# Substitutions in a minibinder against arsenate reductase

The target is arsenate reductase from Actinomycetes, possibly a single domain of it: MADDDWVPEACTLPTIEQPLRREEFDDLFAQDVISVAHESAQEVRLELRADADVAARAAGLAAKETGCCSFFTFELIITDGKVSLVISTGPAHEPVLAALRARAESRIGSGG

The starting binder has 75 residues: NKHLSLRMLMLPFIELTTSKNKKGNPVYTLRITATPYYVEVETEEEAEEEARYILEYKIKIPKSIVKYIFKNHVQ

Predicted complex (target, then binder):
């Protein structure tokens, strides 16, 4: 019947319990995110290590996360030798973005 | 592999904008959002190939930036 080699079991929208489906984001948070700023209820800014490979990984993860049905907007901003990842959403999903921020904060510096 | 069922993959909209900050230095912003468009691809590699082509040739993001966006296990 269905061949599910390539079909994710939980191709679902982000939730409070799983605000990001790509698990590699936890590695990014642990290894490459310097700080997390709460810009608003609808926007979180991550400062990343200023490294081209980190920027590329962040962009790739954002693209893959978006391809699995997401209501987040990702912006990778590169200026003045700094790399930032800004994640935003609409007002209906503010609690999920808050969960994302909390996950990022809990991981910073944890994996070395 | 090539004999796997077709997959429906949401196509991200990827937009590069360039502006200047207050110092006059460039600001590069790569915006990635979901679209209502889906593509049928056999593999994730095909999905990345389509995205690289769009980024490089339709949106005209510099090749060096495109290379880093998708180069996550070559280095």
């Amino acid at each position: 019947m269905a061949d599910d080699d390539w079909v994710p079991e939980a191709c679902t929208l982000p939730t409070i319990e799983q605000p990001l489906r790509r698990e590699e984001f936890d590695d990014l948070f642990a290894q490459d995110v310097i700080s997390v700023a709460h810009e608003s209820a609808q926007e979180v800014r991550l400062e990343l290590r200023a490294d081209a490979d980190v920027a590329a990984r962040a962009a790739g993860l954002a693209a893959k996360e978006t391809g699995c049905c997401s209501f987040f907007t990702f912006e990778l901003i590169i200026t003045d030798g700094k790399v930032s990842l800004v994640i935003s959403t609409g007002p209906a999903h503010e609690p999920v973005l808050a969960a994302l921020r909390a996950r990022a904060e809990s991981r910073i510096g944890s994996g070395g | 592999n090539k004999h796997l069922s077709l997959r429906m993959l949401m196509l991200p909209f990827i937009e590069l904008t360039t502006s200047k900050n207050k110092k006059g230095n460039p600001v590069y912003t790569l915006r990635i959002t979901a679209t209502p468009y889906y593509v049928e691809v056999e593999t994730e590699e095909e999905a990345e190939e389509e995205a690289r082509y769009i980024l490089e040739y339709k949106i005209k993001i510099p090749k060096s930036i495109v290379k880093y966006i998708f180069k996550n296990h070559v280095q």

The site on the target comprises an alanine-rich helical stretch from Ala52 to Gly67, a strand from Thr73 to Thr79, and neighbouring loops carrying Ser70 and Asp80. Every structure and binding effect here comes from a predictive model, and none is measured.

Each round alters the reference, meaning the best binder so far. At first that is the starting design, which the model cannot place on the target with confidence.

## Round 1: Met8Pro + Leu30Tyr

Modelling suggests that with Met8Pro + Leu30Tyr the binder gains affinity. A defined complex appears, with Tyr30, in the binder's second strand, hydrogen-bonded backbone to backbone with target Leu76. Pro8, in the binder's first strand, makes no lasting contact, so any contribution from it is probably conformational. Their effects cannot be separated here, and both enter the reference.

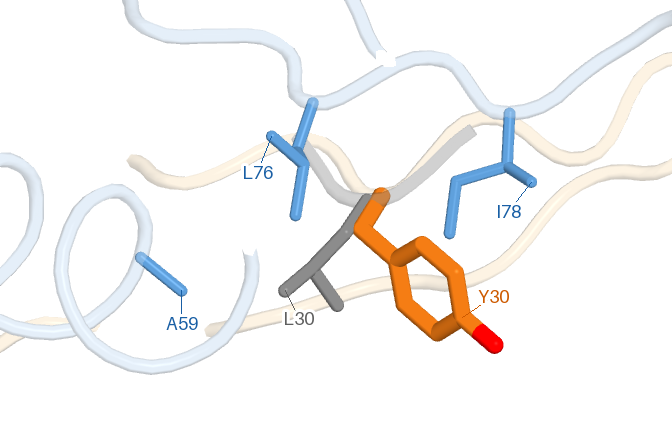
Leu30Tyr beside target Ala59, Leu76 and Ile78, with the old side chain gray, the new one orange and target residues blue. The close-ups each come from a single predicted structure, whose polar contacts are dashed; the discussion ignores those that don't recur across predictions.

## Round 2: Pro26Thr + Glu44Ala

In the Pro26Thr + Glu44Ala mutant, predicted binding is preserved. The pose shifts, but binder position 26 keeps its hydrogen bond to target Thr79, made through the backbone and so available to either residue. In the binder's helix, Ala44 just grazes target Asp4, where the glutamate had no stable partner. The reference stays.

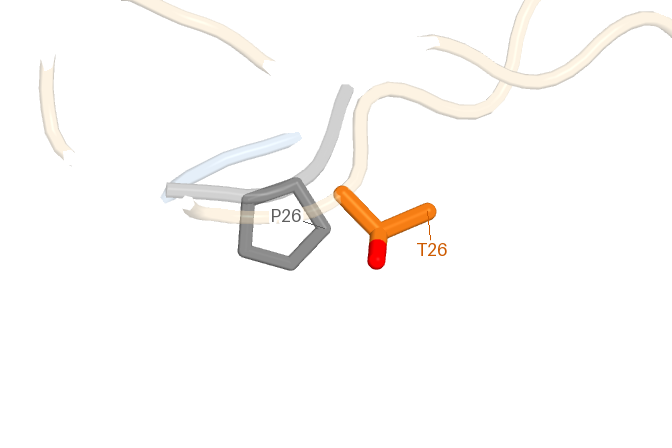
Pro26Thr, with no target residue near enough to draw.

## Round 3: Pro8Met + Thr33Gly

The binder with Pro8Met + Thr33Gly is predicted to be far weaker than the reference and is dropped. It loses its defined pose, although binder Pro8 had no steady contact and Thr33 only brushed target Thr66. Glycine may loosen the second strand, or the fold may depend on the proline; the contacts do not settle it.

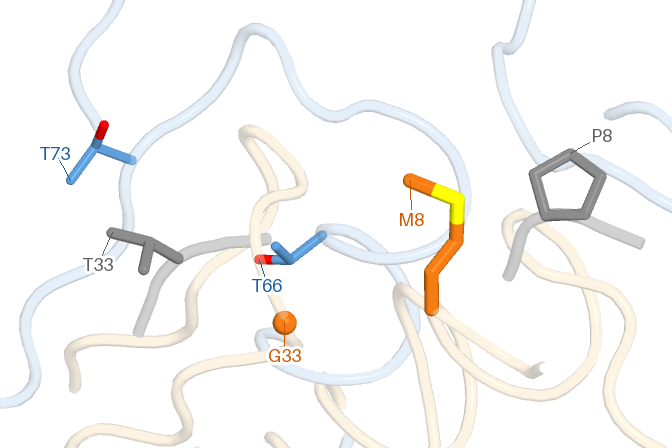
Pro8Met + Thr33Gly laid onto the earlier pose, with target Thr66 and Thr73.

## Round 4: Leu9Ile + Tyr30Leu

With Leu9Ile + Tyr30Leu, the model suggests a loss of affinity, so the reference stands. Binder residue 9 engages the target in neither form, and Leu30 keeps the tyrosine's backbone bond to target Leu76. The pose moves, bringing binder Thr33 against target Thr73, but these contacts do not explain the loss.

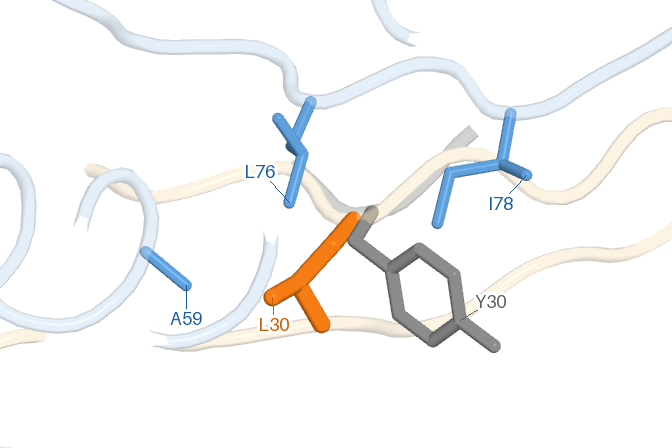
Tyr30Leu with target Ala59, Leu76 and Ile78.

## Round 5: Val27Thr

Val27Thr leaves computed binding about the same. Threonine has nearly the shape of valine, so this strand residue still rests on target Thr79 and, in a shifted pose, adds a hydrogen bond to it. That bond may only repay the cost of taking a hydroxyl out of water. The reference keeps valine.

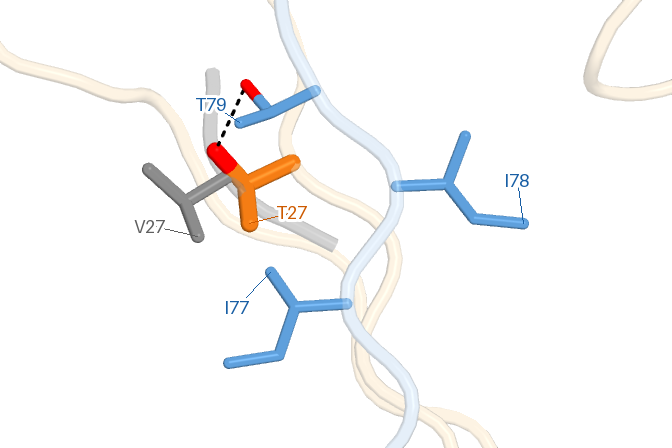
Val27Thr alongside target Ile77, Ile78 and Thr79.

## Round 6: Asn21Thr + Ile32Glu

Asn21Thr + Ile32Glu gives a far weaker predicted binder, with no reliable placement, and is discarded. In the reference, binder Asn21 hydrogen-bonds to target Thr79 and Asp80, while binder Ile32 pairs with the backbone of target Phe74 and covers target Ala59, Ala62 and Ala63. Burying a carboxylate against those methyl groups should be costly, though losing the asparagine may matter too.

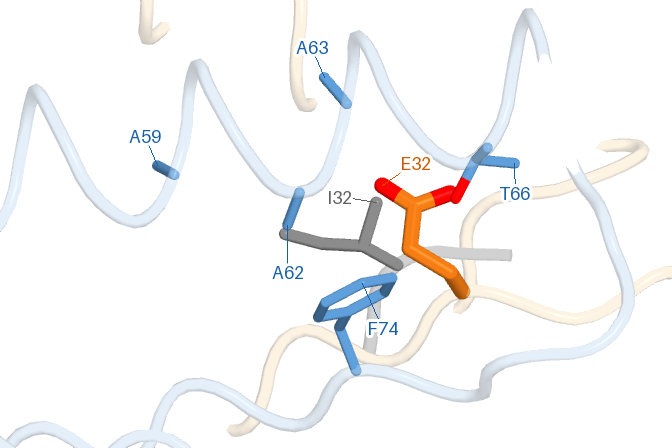
Ile32Glu among target Ala59, Ala62, Ala63, Thr66 and Phe74.

## Round 7: Tyr30Leu + Lys67Leu

Modelling indicates that Tyr30Leu + Lys67Leu raises affinity, and this pair makes the new reference. Lys67, in the binder's helix, had no stable contact, whereas leucine lies on target Ala52 and Ala56, a natural match for an aliphatic side chain. Binder position 30 retains its backbone bond to target Leu76.

The pose also adjusts. Binder Thr33, Ile59 and Lys63 meet target Thr73, Ala63 and Gly60, respectively, while binder Pro12, Ile65 and Tyr68 leave target Ala63, Ala59 and Arg57. The new hydrophobic contact is a plausible source of the gain, but neither substitution is tested alone.

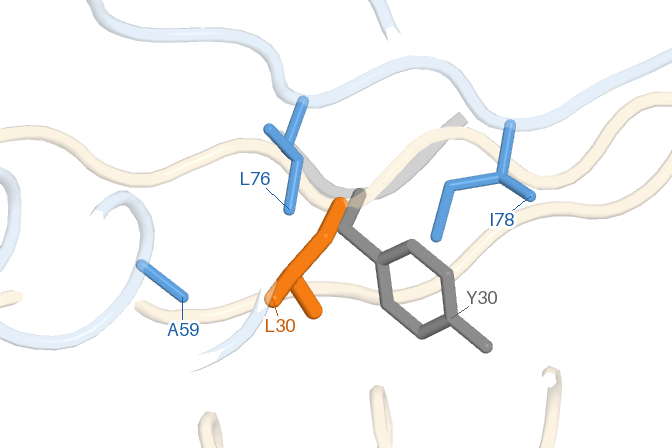
Tyr30Leu near target Ala59, Leu76 and Ile78.

## Round 8: Thr29Val + Glu44Arg

In the Thr29Val + Glu44Arg mutant, predicted binding is greatly diminished and the placement becomes uncertain. Binder Thr29 lay against target Glu75, whose carboxylate may prefer a hydroxyl to a methyl. Binder Glu44 had no regular target partner, but reversing its charge could disturb the fold. Neither is kept.

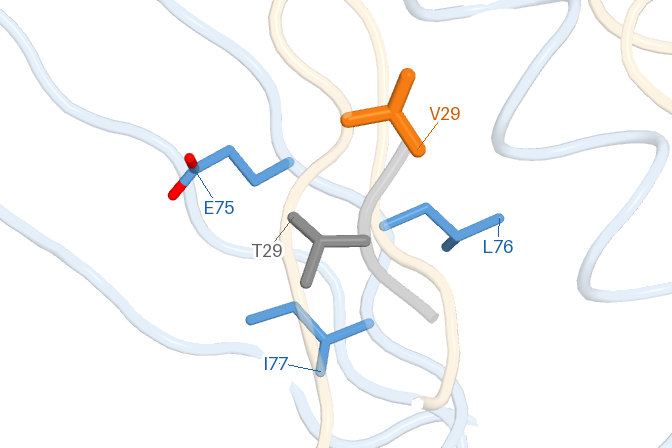
Thr29Val superimposed on the earlier pose, with target Glu75, Leu76 and Ile77.

## Round 9: Arg31Leu + Val66Leu

The binder with Arg31Leu + Val66Leu is computed to be comparable to the reference, which stays. Binder Arg31 lay across target Thr73 and Glu75, which leucine only skims. Binder Leu66 keeps the valine's contacts with target Ala55 and Ala56 and also reaches Leu76. Elsewhere, binder Pro12, Ala34 and Leu55 gain contacts as Thr33, Ile59 and Lys63 lose them, so the changes may cancel.

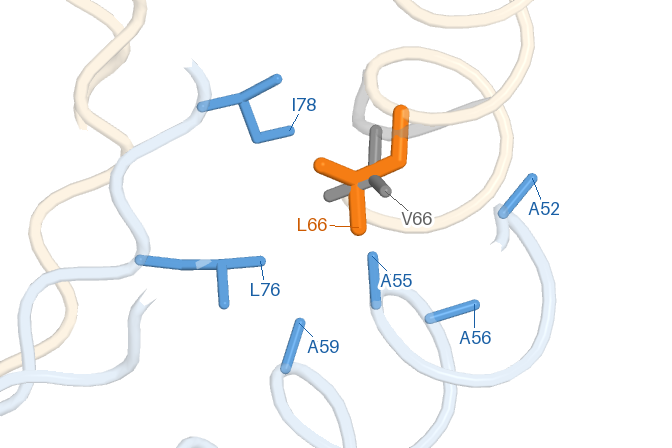
Val66Leu facing target Ala52, Ala55, Ala56, Ala59, Leu76 and Ile78.

## Round 10: Met10Gln + Ala47Met

The model suggests that affinity is retained with Met10Gln + Ala47Met. Binder position 10 trades a backbone bond to target Gly67 and packing against Cys69 for a hydrogen bond to Ser70, and binder Ala34 moves from target Thr66 to Ser70. Position 47, in the binder's helix, has no steady contact before or after. The reference is unchanged.

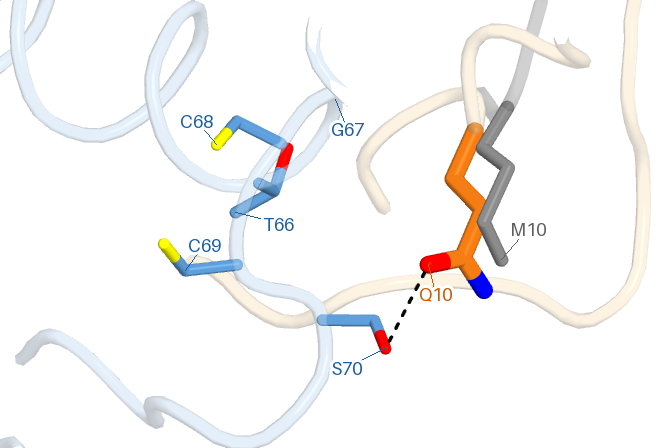
Met10Gln by target residues Thr66 through Ser70.

## Round 11: Lys63Met + Phe70Pro

With Lys63Met + Phe70Pro, predicted binding is preserved, and the pair is not adopted. Binder Phe70 spanned target Ala50, Asp51, Ala52, Ala55, Ile78 and Val83, whereas proline meets only Gly81. Binder Met63 keeps the lysine's contact with target Ala56 but loses Gly60.

The binder resettles, giving up contacts at Ile59, Val66 and Leu67 while its Pro12, Ile61 and Ile65 find target Ala63, Ala59 and Ile78. This repacking may compensate for the missing ring.

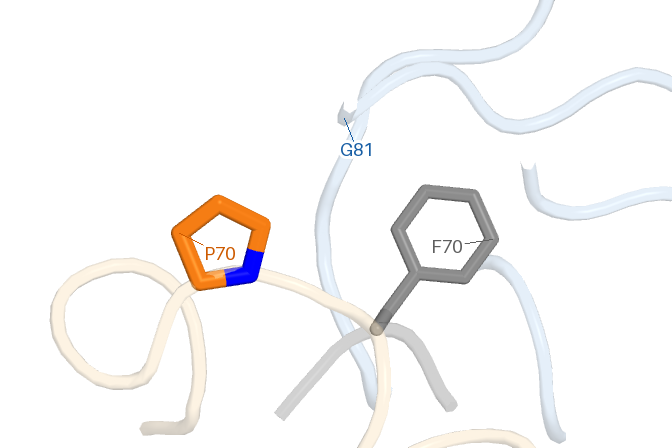
Phe70Pro with target Gly81, the old binder laid onto the new pose.

## Round 12: Val27Thr + Ala47Leu

Val27Thr + Ala47Leu makes a weaker predicted binder than the reference and is set aside. Binder Thr27 again adds a hydrogen bond to target Thr79, and binder Leu47 finds no lasting partner. Binder Pro12 gains target Ala63, but binder Lys63 and Leu67 lose target Gly60 and Ala56. Since Val27Thr was neutral in an earlier background, suspicion falls on Ala47Leu.

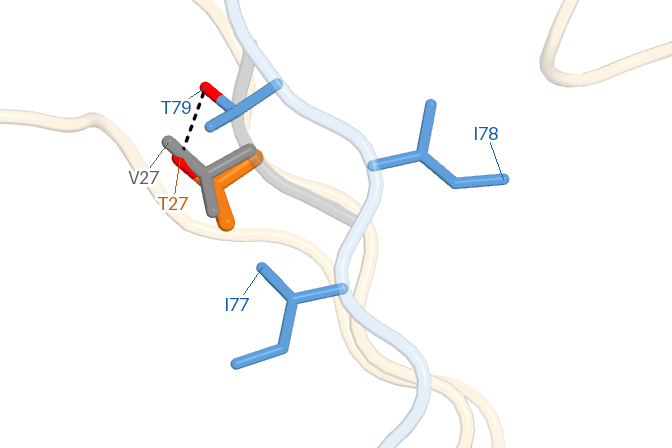
Val27Thr next to target Ile77, Ile78 and Thr79.

## Round 13: Ala47Leu

With Ala47Leu alone, modelling suggests a large loss of affinity and yields no dependable pose. Binder Ala47 made no steady target contact, so the effect is probably indirect. Size alone is a poor explanation, because methionine was tolerated alongside Met10Gln; leucine's branched shape may fit the binder's fold less readily. Why the loss is milder with Val27Thr is unclear. Alanine stays.

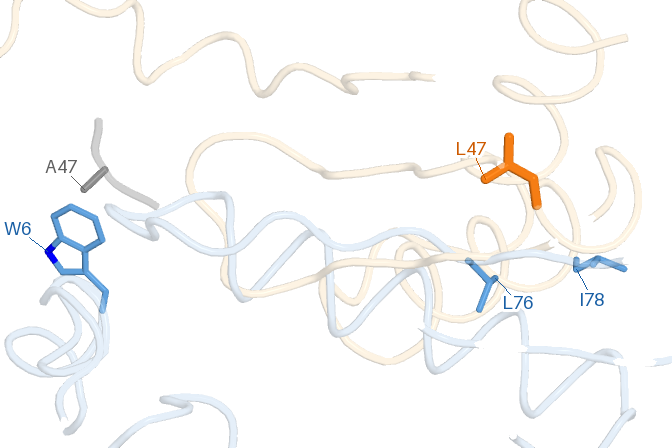
Ala47Leu overlaid on the earlier pose, with target Trp6, Leu76 and Ile78.

## Round 14: Met10Phe

In the Met10Phe mutant, computed binding holds level. Phenylalanine keeps the methionine's backbone bond to target Gly67 and its contact with Cys69, and adds packing against Gly67. The ring apparently offers little extra at this end of the site, and the reference keeps methionine.

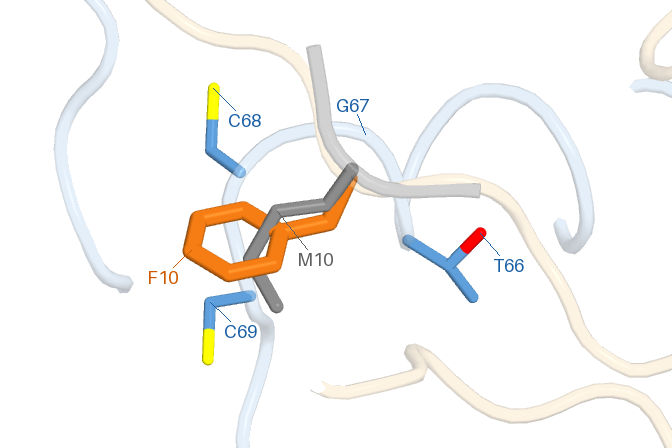
Met10Phe beside target Thr66, Gly67, Cys68 and Cys69.

## Round 15: Leu11Pro + Leu30Arg

The binder with Leu11Pro + Leu30Arg is expected to be far weaker than the reference and is not kept. Binder Leu11 only grazed target Gly67, and binder Leu30 paired with target Leu76; now no convincing complex forms. Proline removes a backbone amide hydrogen from the first strand, and arginine brings charge near a hydrophobic surface, so either could be responsible.

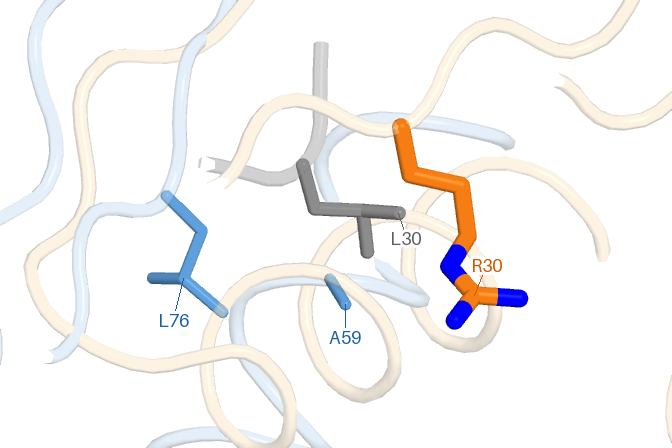
Leu30Arg placed on the earlier pose, with target Ala59 and Leu76.

## Round 16: Pro62Ala

Modelling suggests a large gain in affinity with Pro62Ala, which is carried forward. The proline, in the binder's helix, scarcely reached target Ala59, while alanine sits against it. Binder Pro12 and Ala34 also pick up target Ala63 and Ser70. Alanine restores a backbone hydrogen-bond donor and favors helix, so it probably lets this segment seat more snugly on the target.

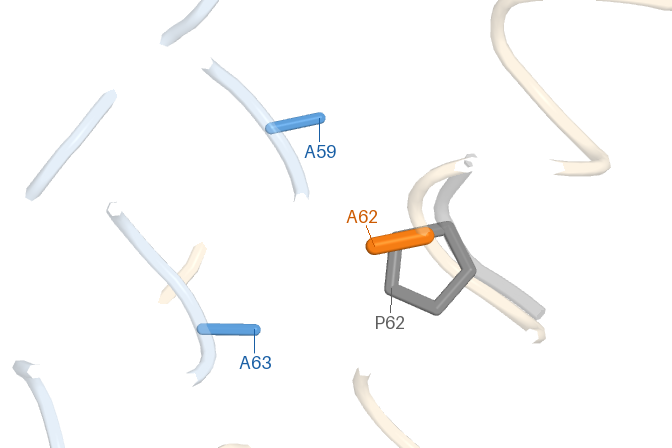
Pro62Ala opposite target Ala59 and Ala63.

## The design with Met8Pro + Pro62Ala + Lys67Leu

The best design overall carries Met8Pro + Pro62Ala + Lys67Leu, with position 30 back to leucine. Its interface is modelled with confidence, and it is predicted to bind far better than the start.

Its sequence is: NKHLSLRPLMLPFIELTTSKNKKGNPVYTLRITATPYYVEVETEEEAEEEARYILEYKIKIAKSIVLYIFKNHVQ

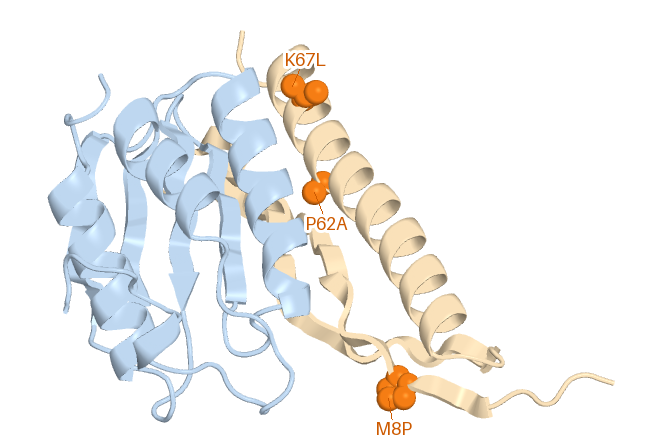
The whole final complex, with the target pale blue, the binder pale orange and side chains that differ from the start as orange spheres.

## What this target wants from a binder

The predictions favor a strand that pairs with the target's own, the backbones of binder Tyr28, Leu30 and Ile32 bonding to target Ile78, Leu76 and Phe74. Hydrophobic Ile32 also reaches the target's helical alanines. Polar residues suit the surroundings: binder Thr29 and Arg31 meet target Glu75, and binder Asn21, Lys23 and Asn25 engage target Asp80, with the arginine and lysine forming salt bridges.

Against the target's alanine-rich face, the predictions favor a largely nonpolar binder helix, with alanine at 62, valine or leucine at 66 and leucine at 67. Of these, only Ala62 has a benefit shown in isolation. Binder Phe70 makes broad contact yet appears replaceable, and positions 10, 26 and 27 accept substitutions without gain.

The predictions argue against proline at binder position 62 and leucine at 47. On the less certain evidence of paired substitutions, they also favor keeping binder Pro8, Asn21 and Thr29, and avoiding charge at 30 or 32, proline at 11, glycine at 33 and arginine at 44.